User: The target is the biotin carboxyl carrier protein from Bacillaceae.

Target sequence: MLKPIHAIECAQNGTIEQVYIQKNSYVYEWERLFLVKTEDGKLIDVSIGASGHITEINVTAGDPINGKLPLALLQDDFVITGSD

Starting antibody Fv, numbered sequentially along each chain: VH: QVQLTESGPGLVAPSQSLSITCTVSGFSLTRANIHWVRQPPGKGLEWLVVILSDGNTAYNSALKSRLSISKDNSKSQVFLKMNSLQTDDTAMYYCARLGKYHYWGQGTTLTVSS VL: DIELTQSPATLSVTPGDSVSLSCRASQSIGDWLHWYQQKSHESPRLLIKYASIRLSGIPSRFSGSGSGTDFTLSINSVETEDFGMYFCQQAATKPLTFGGGTKLEIK

Predicted complex (target, then binder):
Amino acid sequence: MLKPIHAIECAQNGTIEQVYIQKNSYVYEWERLFLVKTEDGKLIDVSIGASGHITEINVTAGDPINGKLPLALLQDDFVITGSD
Amino acid sequence: QVQLTESGPGLVAPSQSLSITCTVSGFSLTRANIHWVRQPPGKGLEWLVVILSDGNTAYNSALKSRLSISKDNSKSQVFLKMNSLQTDDTAMYYCARLGKYHYWGQGTTLTVSS
Amino acid sequence: DIELTQSPATLSVTPGDSVSLSCRASQSIGDWLHWYQQKSHESPRLLIKYASIRLSGIPSRFSGSGSGTDFTLSINSVETEDFGMYFCQQAATKPLTFGGGTKLEIK
């Protein structure tokens, strides 16, 4: 069965403060992917509960964001077999 | 082959501290996150904390003031400490890998009793 | 924190019955919902990932459905080895949270 492609999103409005990943980066679940400065000045980490490879990055540091479009796409690499 | 094994004190008095160790084999702690999850007898599962491959951590906010986690990558060990134990901390404590792979240890029982 | 509410707390059934177990999330989690089985004195066993993806080796009588806030685990024709606890778990946000569980028991 094909493994999911996940959209990495931030629901809050703000500005990309830092990008920790690049296209083809391998990431582990809950790893820090982006730092966002929200409109009220708070810094929040963006992470996702899956591991795999980043296939697309749609933002760069300094970009405004508004929660409408994915920041990046992740190809999930979870192992389907229940025995290991 | 992959294995996670918890070891701890078994019985601890109230107000004391818990220290339990997760020893892993078959994979490197630099390439995996390790979660701790507990289960009181006859009850559900409660997530406690994760230590990431890079050493960063995230805690269950309800327990954060009493928990700490660390690891020694070279010894393949993850250490969980919980302070100020109460009788309702009695539970089975599991370490687990919950990402690309899903592996659970067998668990170690902690009883908090005078 | 995302709260997961499982219902019913207990299902008493006869082998051969078909059952559905409910898990409701306090806010939308997309399809970031996983299902576990836990038998007495055992560690949890992952059955289904991302609401509907059954792991290899899990019998086809198990299936998952739902998205957003409402999720269902279905067991078509319960077998005697299926009795035990079932938990849902969300992986959409930290902290990870589990439902309170549904006990599937023999009538």

Expert: The structures and binding effects that follow may be plausible, but all are computed rather than measured.

User: What does light-chain Leu55Glu do in the first trial?

Expert: It is expected to reduce affinity sharply, so the starting design remains the parent. Leu55, in CDR-L2, rests against target Ile80. The variant has no reliable pose, but a charged carboxylate is probably a poor partner for that hydrophobic side chain.

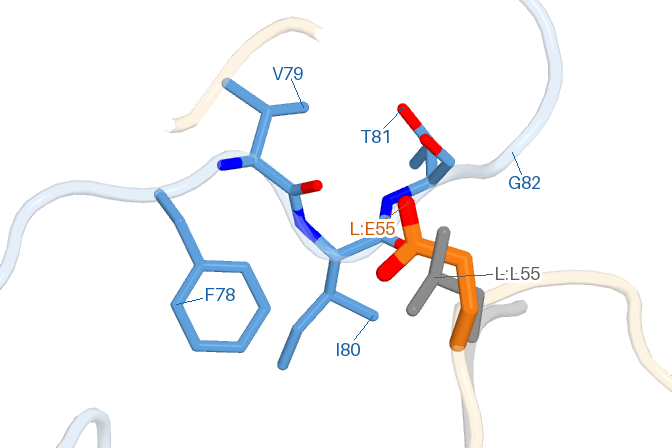
Light-chain Leu55Glu is overlaid on the parent's pose near target Ile80, with the old side chain gray, the new one orange and target residues blue. In every panel, a dashed line is a polar contact in that particular model; the text follows the consensus of the predictions, so the two can differ.

User: And heavy-chain Lys100Thr, in CDR-H3?

Expert: Predicted affinity is far lower, and the mutation is dropped. Lys100 lies against target Asp77 and Val79, forming a salt bridge with the former and a backbone hydrogen bond with the latter. Threonine lacks its reach and charge, though without a dependable pose the cause is uncertain.

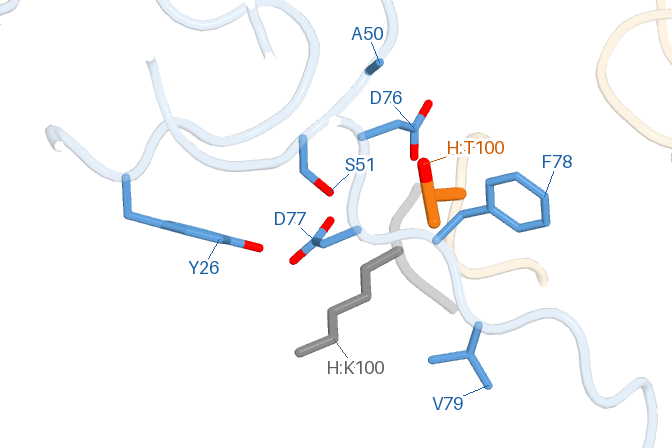
Heavy-chain Lys100Thr is overlaid on the parent's pose near target Asp77 and Val79.

User: What about heavy-chain Leu98Thr with light-chain Ser56Tyr?

Expert: Predicted affinity is about the same, so the parent stays. Where Leu98 only grazes target Glu29, threonine hydrogen-bonds to it, as does the heavy-chain Gly99 backbone. Tyr56 keeps serine's contact with target Thr81 but loses the packing and backbone bond with Ile80, and the heavy-chain Lys100 salt bridge disappears. Gains and losses may cancel.

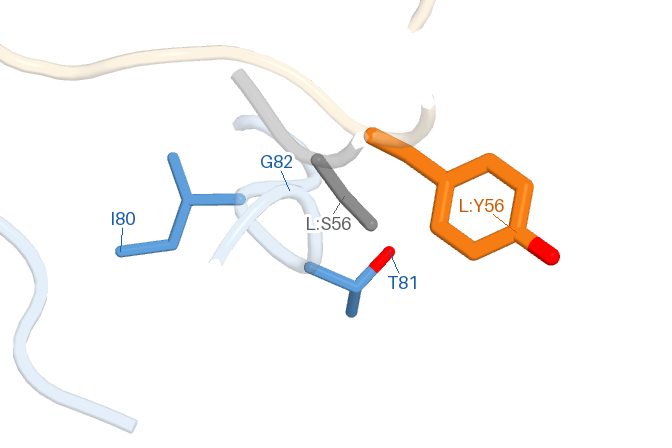
Light-chain Ser56Tyr is shown beside target Ile80 and Thr81.

User: How does heavy-chain Asn33Leu fare with light-chain Leu55Val?

Expert: The pair underperforms badly in silico and is discarded. Asn33, in CDR-H1, hydrogen-bonds to the side chain and backbone of target Glu29; leucine can only nestle against target Tyr28, Glu29 and Trp30. The shorter Val55 loses target Ile80, and the pose shifts. Either mutation could be responsible.

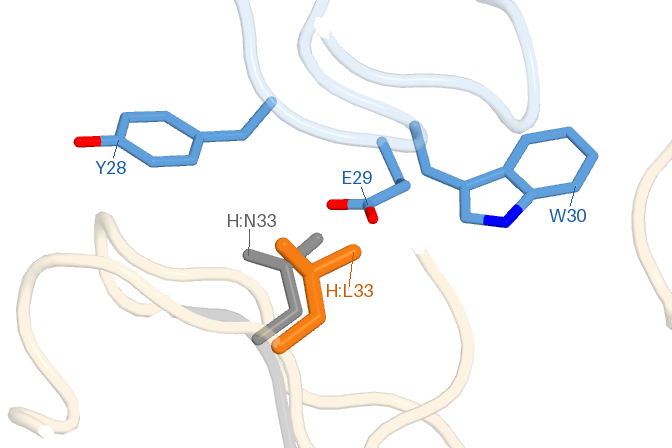
Heavy-chain Asn33Leu is shown with target Tyr28, Glu29 and Trp30.

User: Next is heavy-chain Leu52Phe with light-chain Arg54Lys.

Expert: Together they are expected to enhance affinity, and this design becomes the parent. In CDR-H2, Phe52 keeps leucine's contact with target Trp30 and also reaches Glu31, while heavy-chain Asn33 gains target Tyr28. Lys54 brushes target Ile80, where arginine has no stable contact. The broader aromatic surface is a plausible cause, but this trial cannot separate the two mutations.

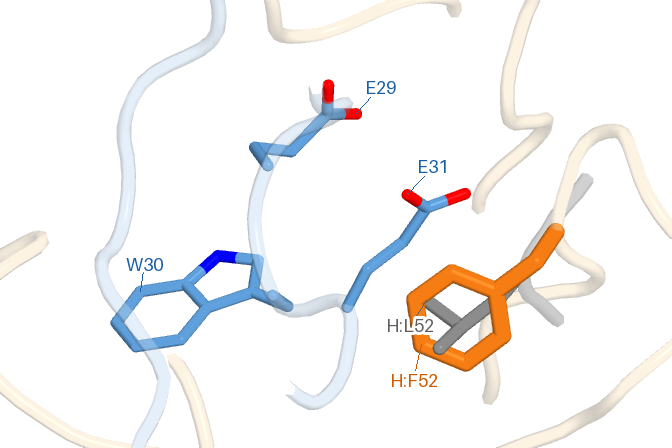
Heavy-chain Leu52Phe is shown beside target Trp30 and Glu31.

User: What happens with light-chain Leu96Phe, in CDR-L3?

Expert: Predicted affinity falls steeply, so Leu96 stays. Both side chains touch target Trp30, and the only loss is heavy-chain Asn33's contact with target Tyr28. That hardly explains the drop; perhaps a rigid ring fits this space poorly.

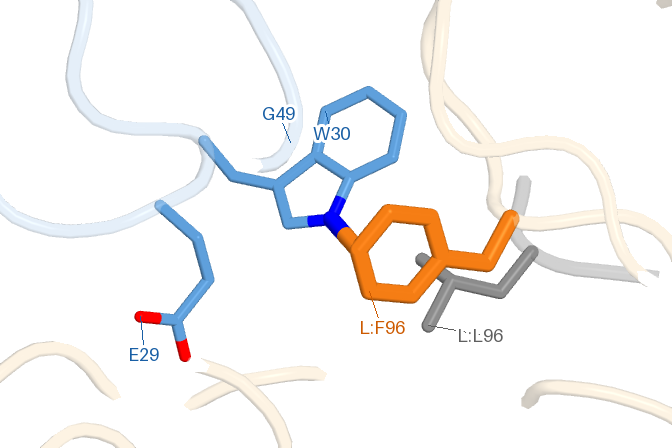
Light-chain Leu96Phe is shown next to target Trp30.

User: And light-chain Ala91Lys, in the same loop?

Expert: It underperforms the parent in silico and is set aside. Alanine lightly touches target Trp30 and Gly49, whereas lysine presses against both, reaches Glu29 and hydrogen-bonds to the Gly49 backbone. These added contacts do not explain the result, though burying a long, charged side chain may cost more than they return.

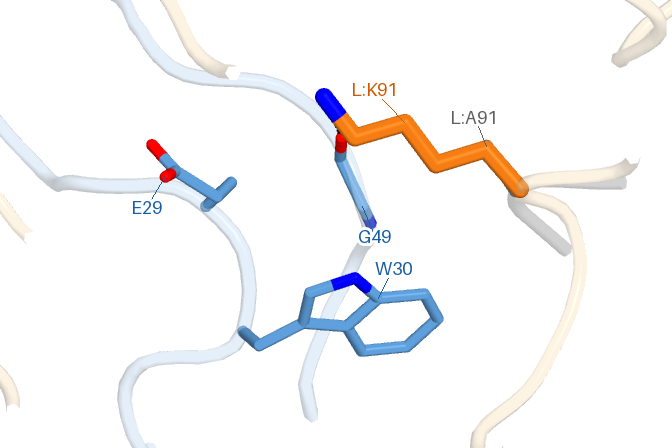
Light-chain Ala91Lys is shown among target Glu29, Trp30 and Gly49.

User: What does heavy-chain Phe52Val do?

Expert: It is expected to reduce affinity, so Phe52 is retained. Valine still meets target Glu31 but loses Trp30, which both leucine and phenylalanine reach. The position seems to need enough length to cover that indole ring.

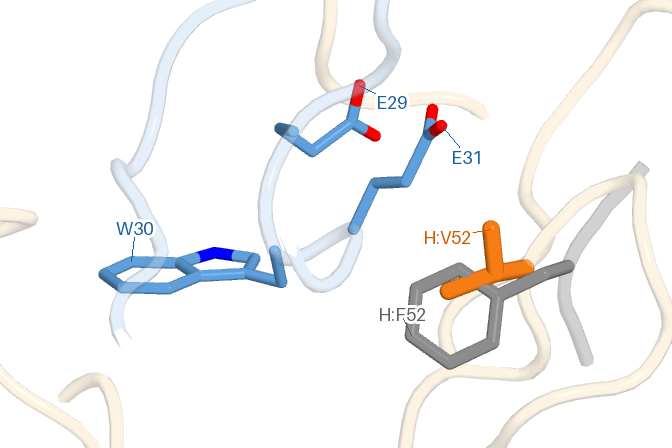
Heavy-chain Phe52Val is shown beside target Trp30 and Glu31.

User: How about light-chain Asp31Ser with Trp32Arg, in CDR-L1?

Expert: Predicted affinity is lower, and neither is kept. Residue 31 has no lasting target contact in either form. Trp32 spreads across target His6, Ile48, Gly49 and Ala50; arginine retains only Ile48 and bonds to the Ala7 backbone. Light-chain Tyr50 also loses its bond to target His6. New bonds from light-chain Ala91 and Lys94 to the target backbone apparently do not compensate, and losing the broad ring is the likelier cause.

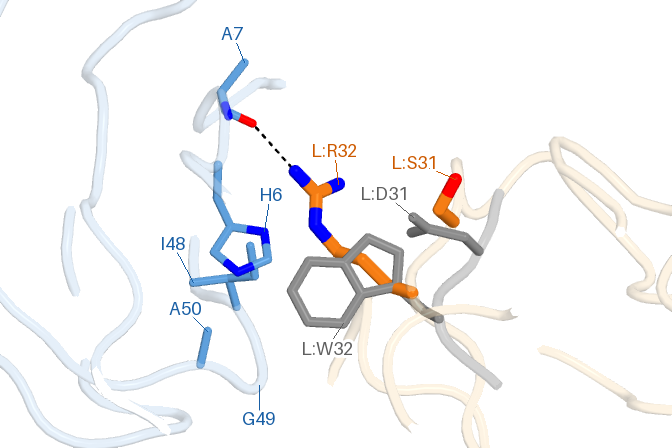
Light-chain Trp32Arg and Asp31Ser are shown with target His6, Ala7, Ile48, Gly49 and Ala50.

User: What comes of heavy-chain Tyr101Glu?

Expert: It performs on a par with the parent in silico and is not adopted. Glutamate leans on target Val79 as tyrosine does, suggesting that the ring is dispensable here. Backbone bonds appear between light-chain Ala91 and target Gly49, and between light-chain Lys94 and target Trp30, without a net benefit.

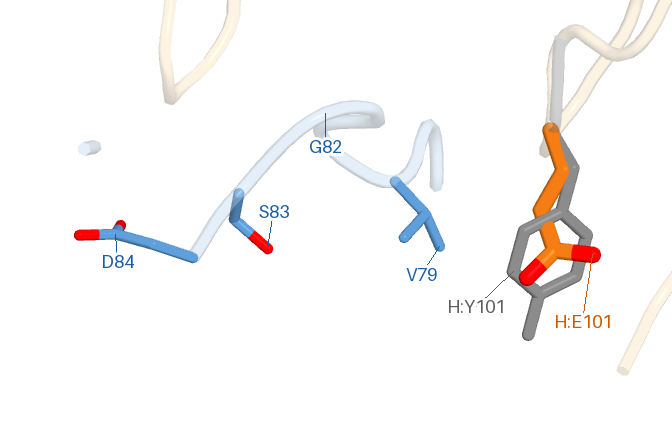
Heavy-chain Tyr101Glu is shown near target Val79.

User: And heavy-chain Tyr101Lys with light-chain Leu55Val?

Expert: This combination is expected to reduce affinity greatly, so the parent stands. Lys101 loses target Val79, and Val55 loses target Ile80. Hydrogen bonds from heavy-chain Asn33 to target Glu29 and from light-chain Tyr50 to target His6 also go. Leu55Val appears in two large declines, which casts suspicion on it, but it is never tested alone.

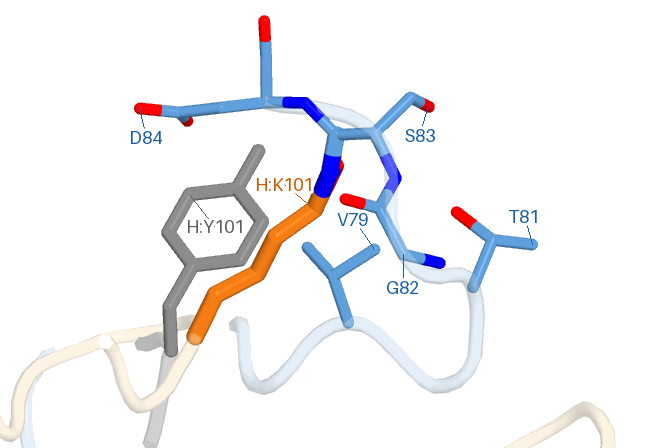
Heavy-chain Tyr101Lys is shown near target Val79, Ser83 and Asp84.

User: What about light-chain Leu96Met?

Expert: It outperforms the parent in silico and is carried forward. Methionine keeps the contact with target Trp30, heavy-chain His35 now meets target Glu29, and light-chain Ala91 settles against target Gly49 with a backbone bond. An unbranched, flexible side chain may fit here more easily than leucine or the rigid phenylalanine.

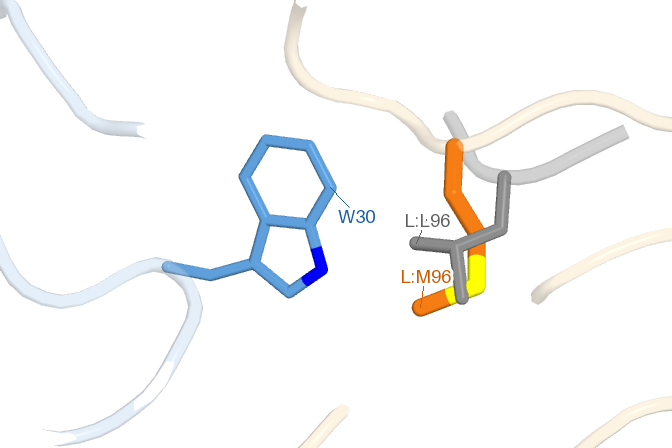
Light-chain Leu96Met is shown against target Trp30.

User: How does heavy-chain Asn33Thr do with light-chain Tyr50Met?

Expert: Predicted affinity is much lower, and both are dropped. Thr33 keeps target Tyr28 but loses the packing and hydrogen bond with Glu29. Tyr50, in CDR-L2, contacts target Pro4, His6, Asp76 and Phe78 and hydrogen-bonds to His6 and Asp76; methionine merely touches His6. Two polar anchors vanish together, so their shares are unknown.

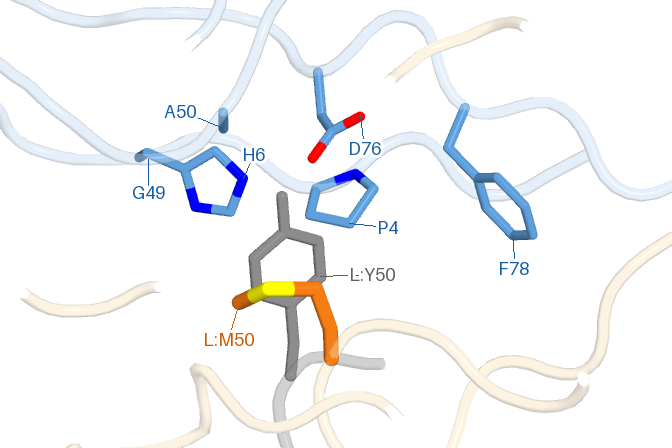
Light-chain Tyr50Met is shown with target Pro4, His6, Asp76 and Phe78.

User: And heavy-chain Leu98Phe with light-chain Tyr50Asn?

Expert: The pair underperforms in silico, leaving the parent in place. Phe98, like leucine, only skims target Glu29. Asn50 scarcely reaches target His6 and Asp76. Light-chain Lys49 gains a salt bridge to target Asp76, and light-chain Leu46 and Leu55 meet target Phe78, but other contacts loosen. As with methionine, the likely problem is losing tyrosine's combination of ring and hydroxyl.

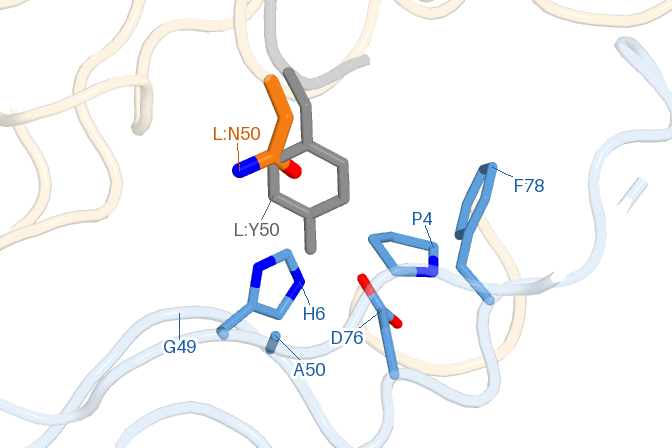
Light-chain Tyr50Asn is shown with target Pro4, His6, Asp76 and Phe78.

User: What follows from heavy-chain Asn33Arg with Tyr101Pro?

Expert: A large reduction in affinity is expected, so neither is retained. In the parent, Asn33 bonds to target Glu29, and Tyr101 lies along target Val79, Ser83 and Asp84. No trustworthy pose emerges for the variant. Arginine might be too long for the site, or proline might distort CDR-H3.

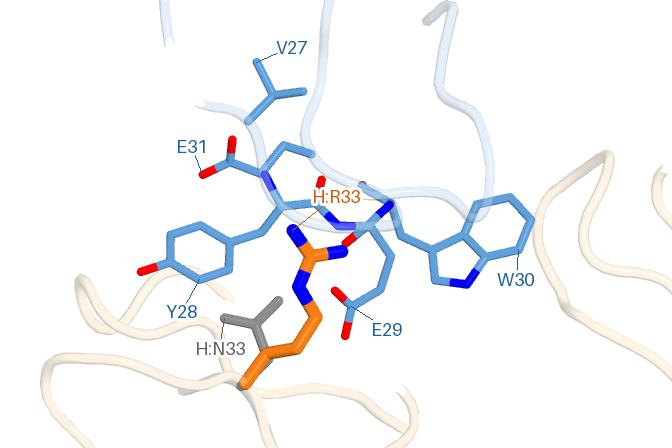
Heavy-chain Asn33Arg is overlaid on the parent's pose near target Tyr28, Glu29 and Trp30.

User: What does light-chain Lys94Met do, in CDR-L3?

Expert: Predicted affinity is higher, making this the new parent. Methionine still lies against target Trp30 but gives up lysine's bond to its backbone, and heavy-chain His35 no longer packs against target Glu29. The contacts alone do not explain the gain; an uncharged side chain may be easier to bury beside the indole.

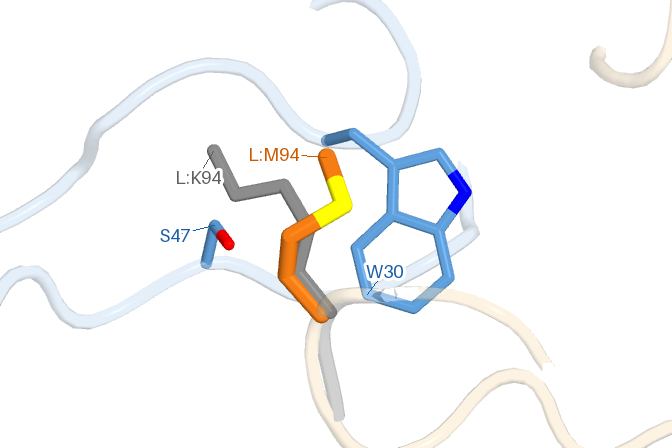
Light-chain Lys94Met is shown near target Trp30 and Ser47.

User: And heavy-chain Gly99Val, in CDR-H3?

Expert: It underperforms in silico, so glycine stays. Gly99 just brushes target Glu29, Ser51 and Phe78, whereas valine presses on Glu29 and Ala50. Heavy-chain Lys100 regains its salt bridge to target Asp77, but backbone bonds from that lysine to target Ser51 and from light-chain Ala91 to target Gly49 are lost. The added bulk probably disturbs a close backbone fit.

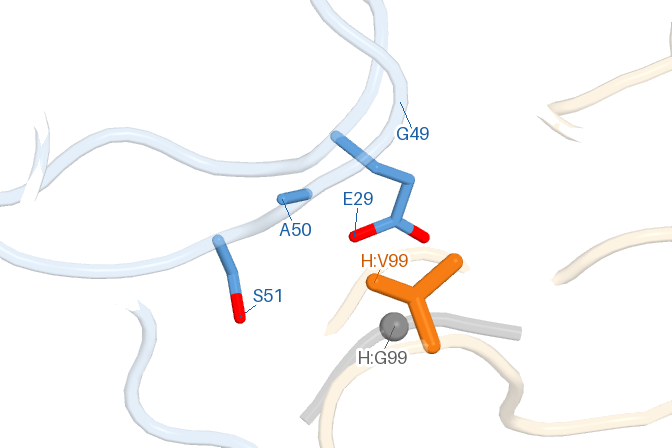
Heavy-chain Gly99Val is shown with target Glu29, Gly49, Ala50 and Ser51.

User: Which design is best overall, and what does this target want?

Expert: The best carries heavy-chain Leu52Phe and light-chain Arg54Lys, Leu96Met and Lys94Met. It far outperforms the starting design in silico, with a confidently modelled interface.

Final sequence: VH: QVQLTESGPGLVAPSQSLSITCTVSGFSLTRANIHWVRQPPGKGLEWLVVIFSDGNTAYNSALKSRLSISKDNSKSQVFLKMNSLQTDDTAMYYCARLGKYHYWGQGTTLTVSS VL: DIELTQSPATLSVTPGDSVSLSCRASQSIGDWLHWYQQKSHESPRLLIKYASIKLSGIPSRFSGSGSGTDFTLSINSVETEDFGMYFCQQAATMPMTFGGGTKLEIK

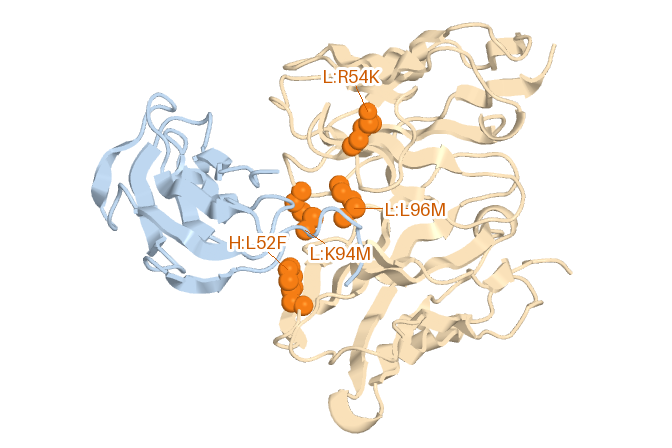
The whole final complex is shown with the target pale blue, the binder pale orange and side chains that differ from the start as orange spheres.

The predictions favor surrounding target Trp30 with uncharged, hydrophobic side chains: phenylalanine at heavy-chain 52 and flexible methionines at light-chain 94 and 96. Beside it, target Glu29 appears to want hydrogen-bond partners, supplied by heavy-chain Asn33 and His35.

They also favor keeping light-chain Trp32 across target His6 and Ile48 to Ala50, and light-chain Tyr50 bonded to target His6 and Asp76, although these aromatics and heavy-chain Asn33 are only ever changed in paired mutations. Along target Asp77 to Ile80, they favor heavy-chain Lys100, even without its salt bridge, and a hydrophobic leucine at light-chain 55. Heavy-chain 101 tolerates glutamate as well as tyrosine.

The predictions argue against bulk at heavy-chain Gly99, lysine at light-chain 91, phenylalanine at light-chain 96, glutamate at light-chain 55, and shorter side chains such as valine at heavy-chain 52 or threonine at heavy-chain 100. Here, a side chain's fit seems to matter more than how many contacts it adds.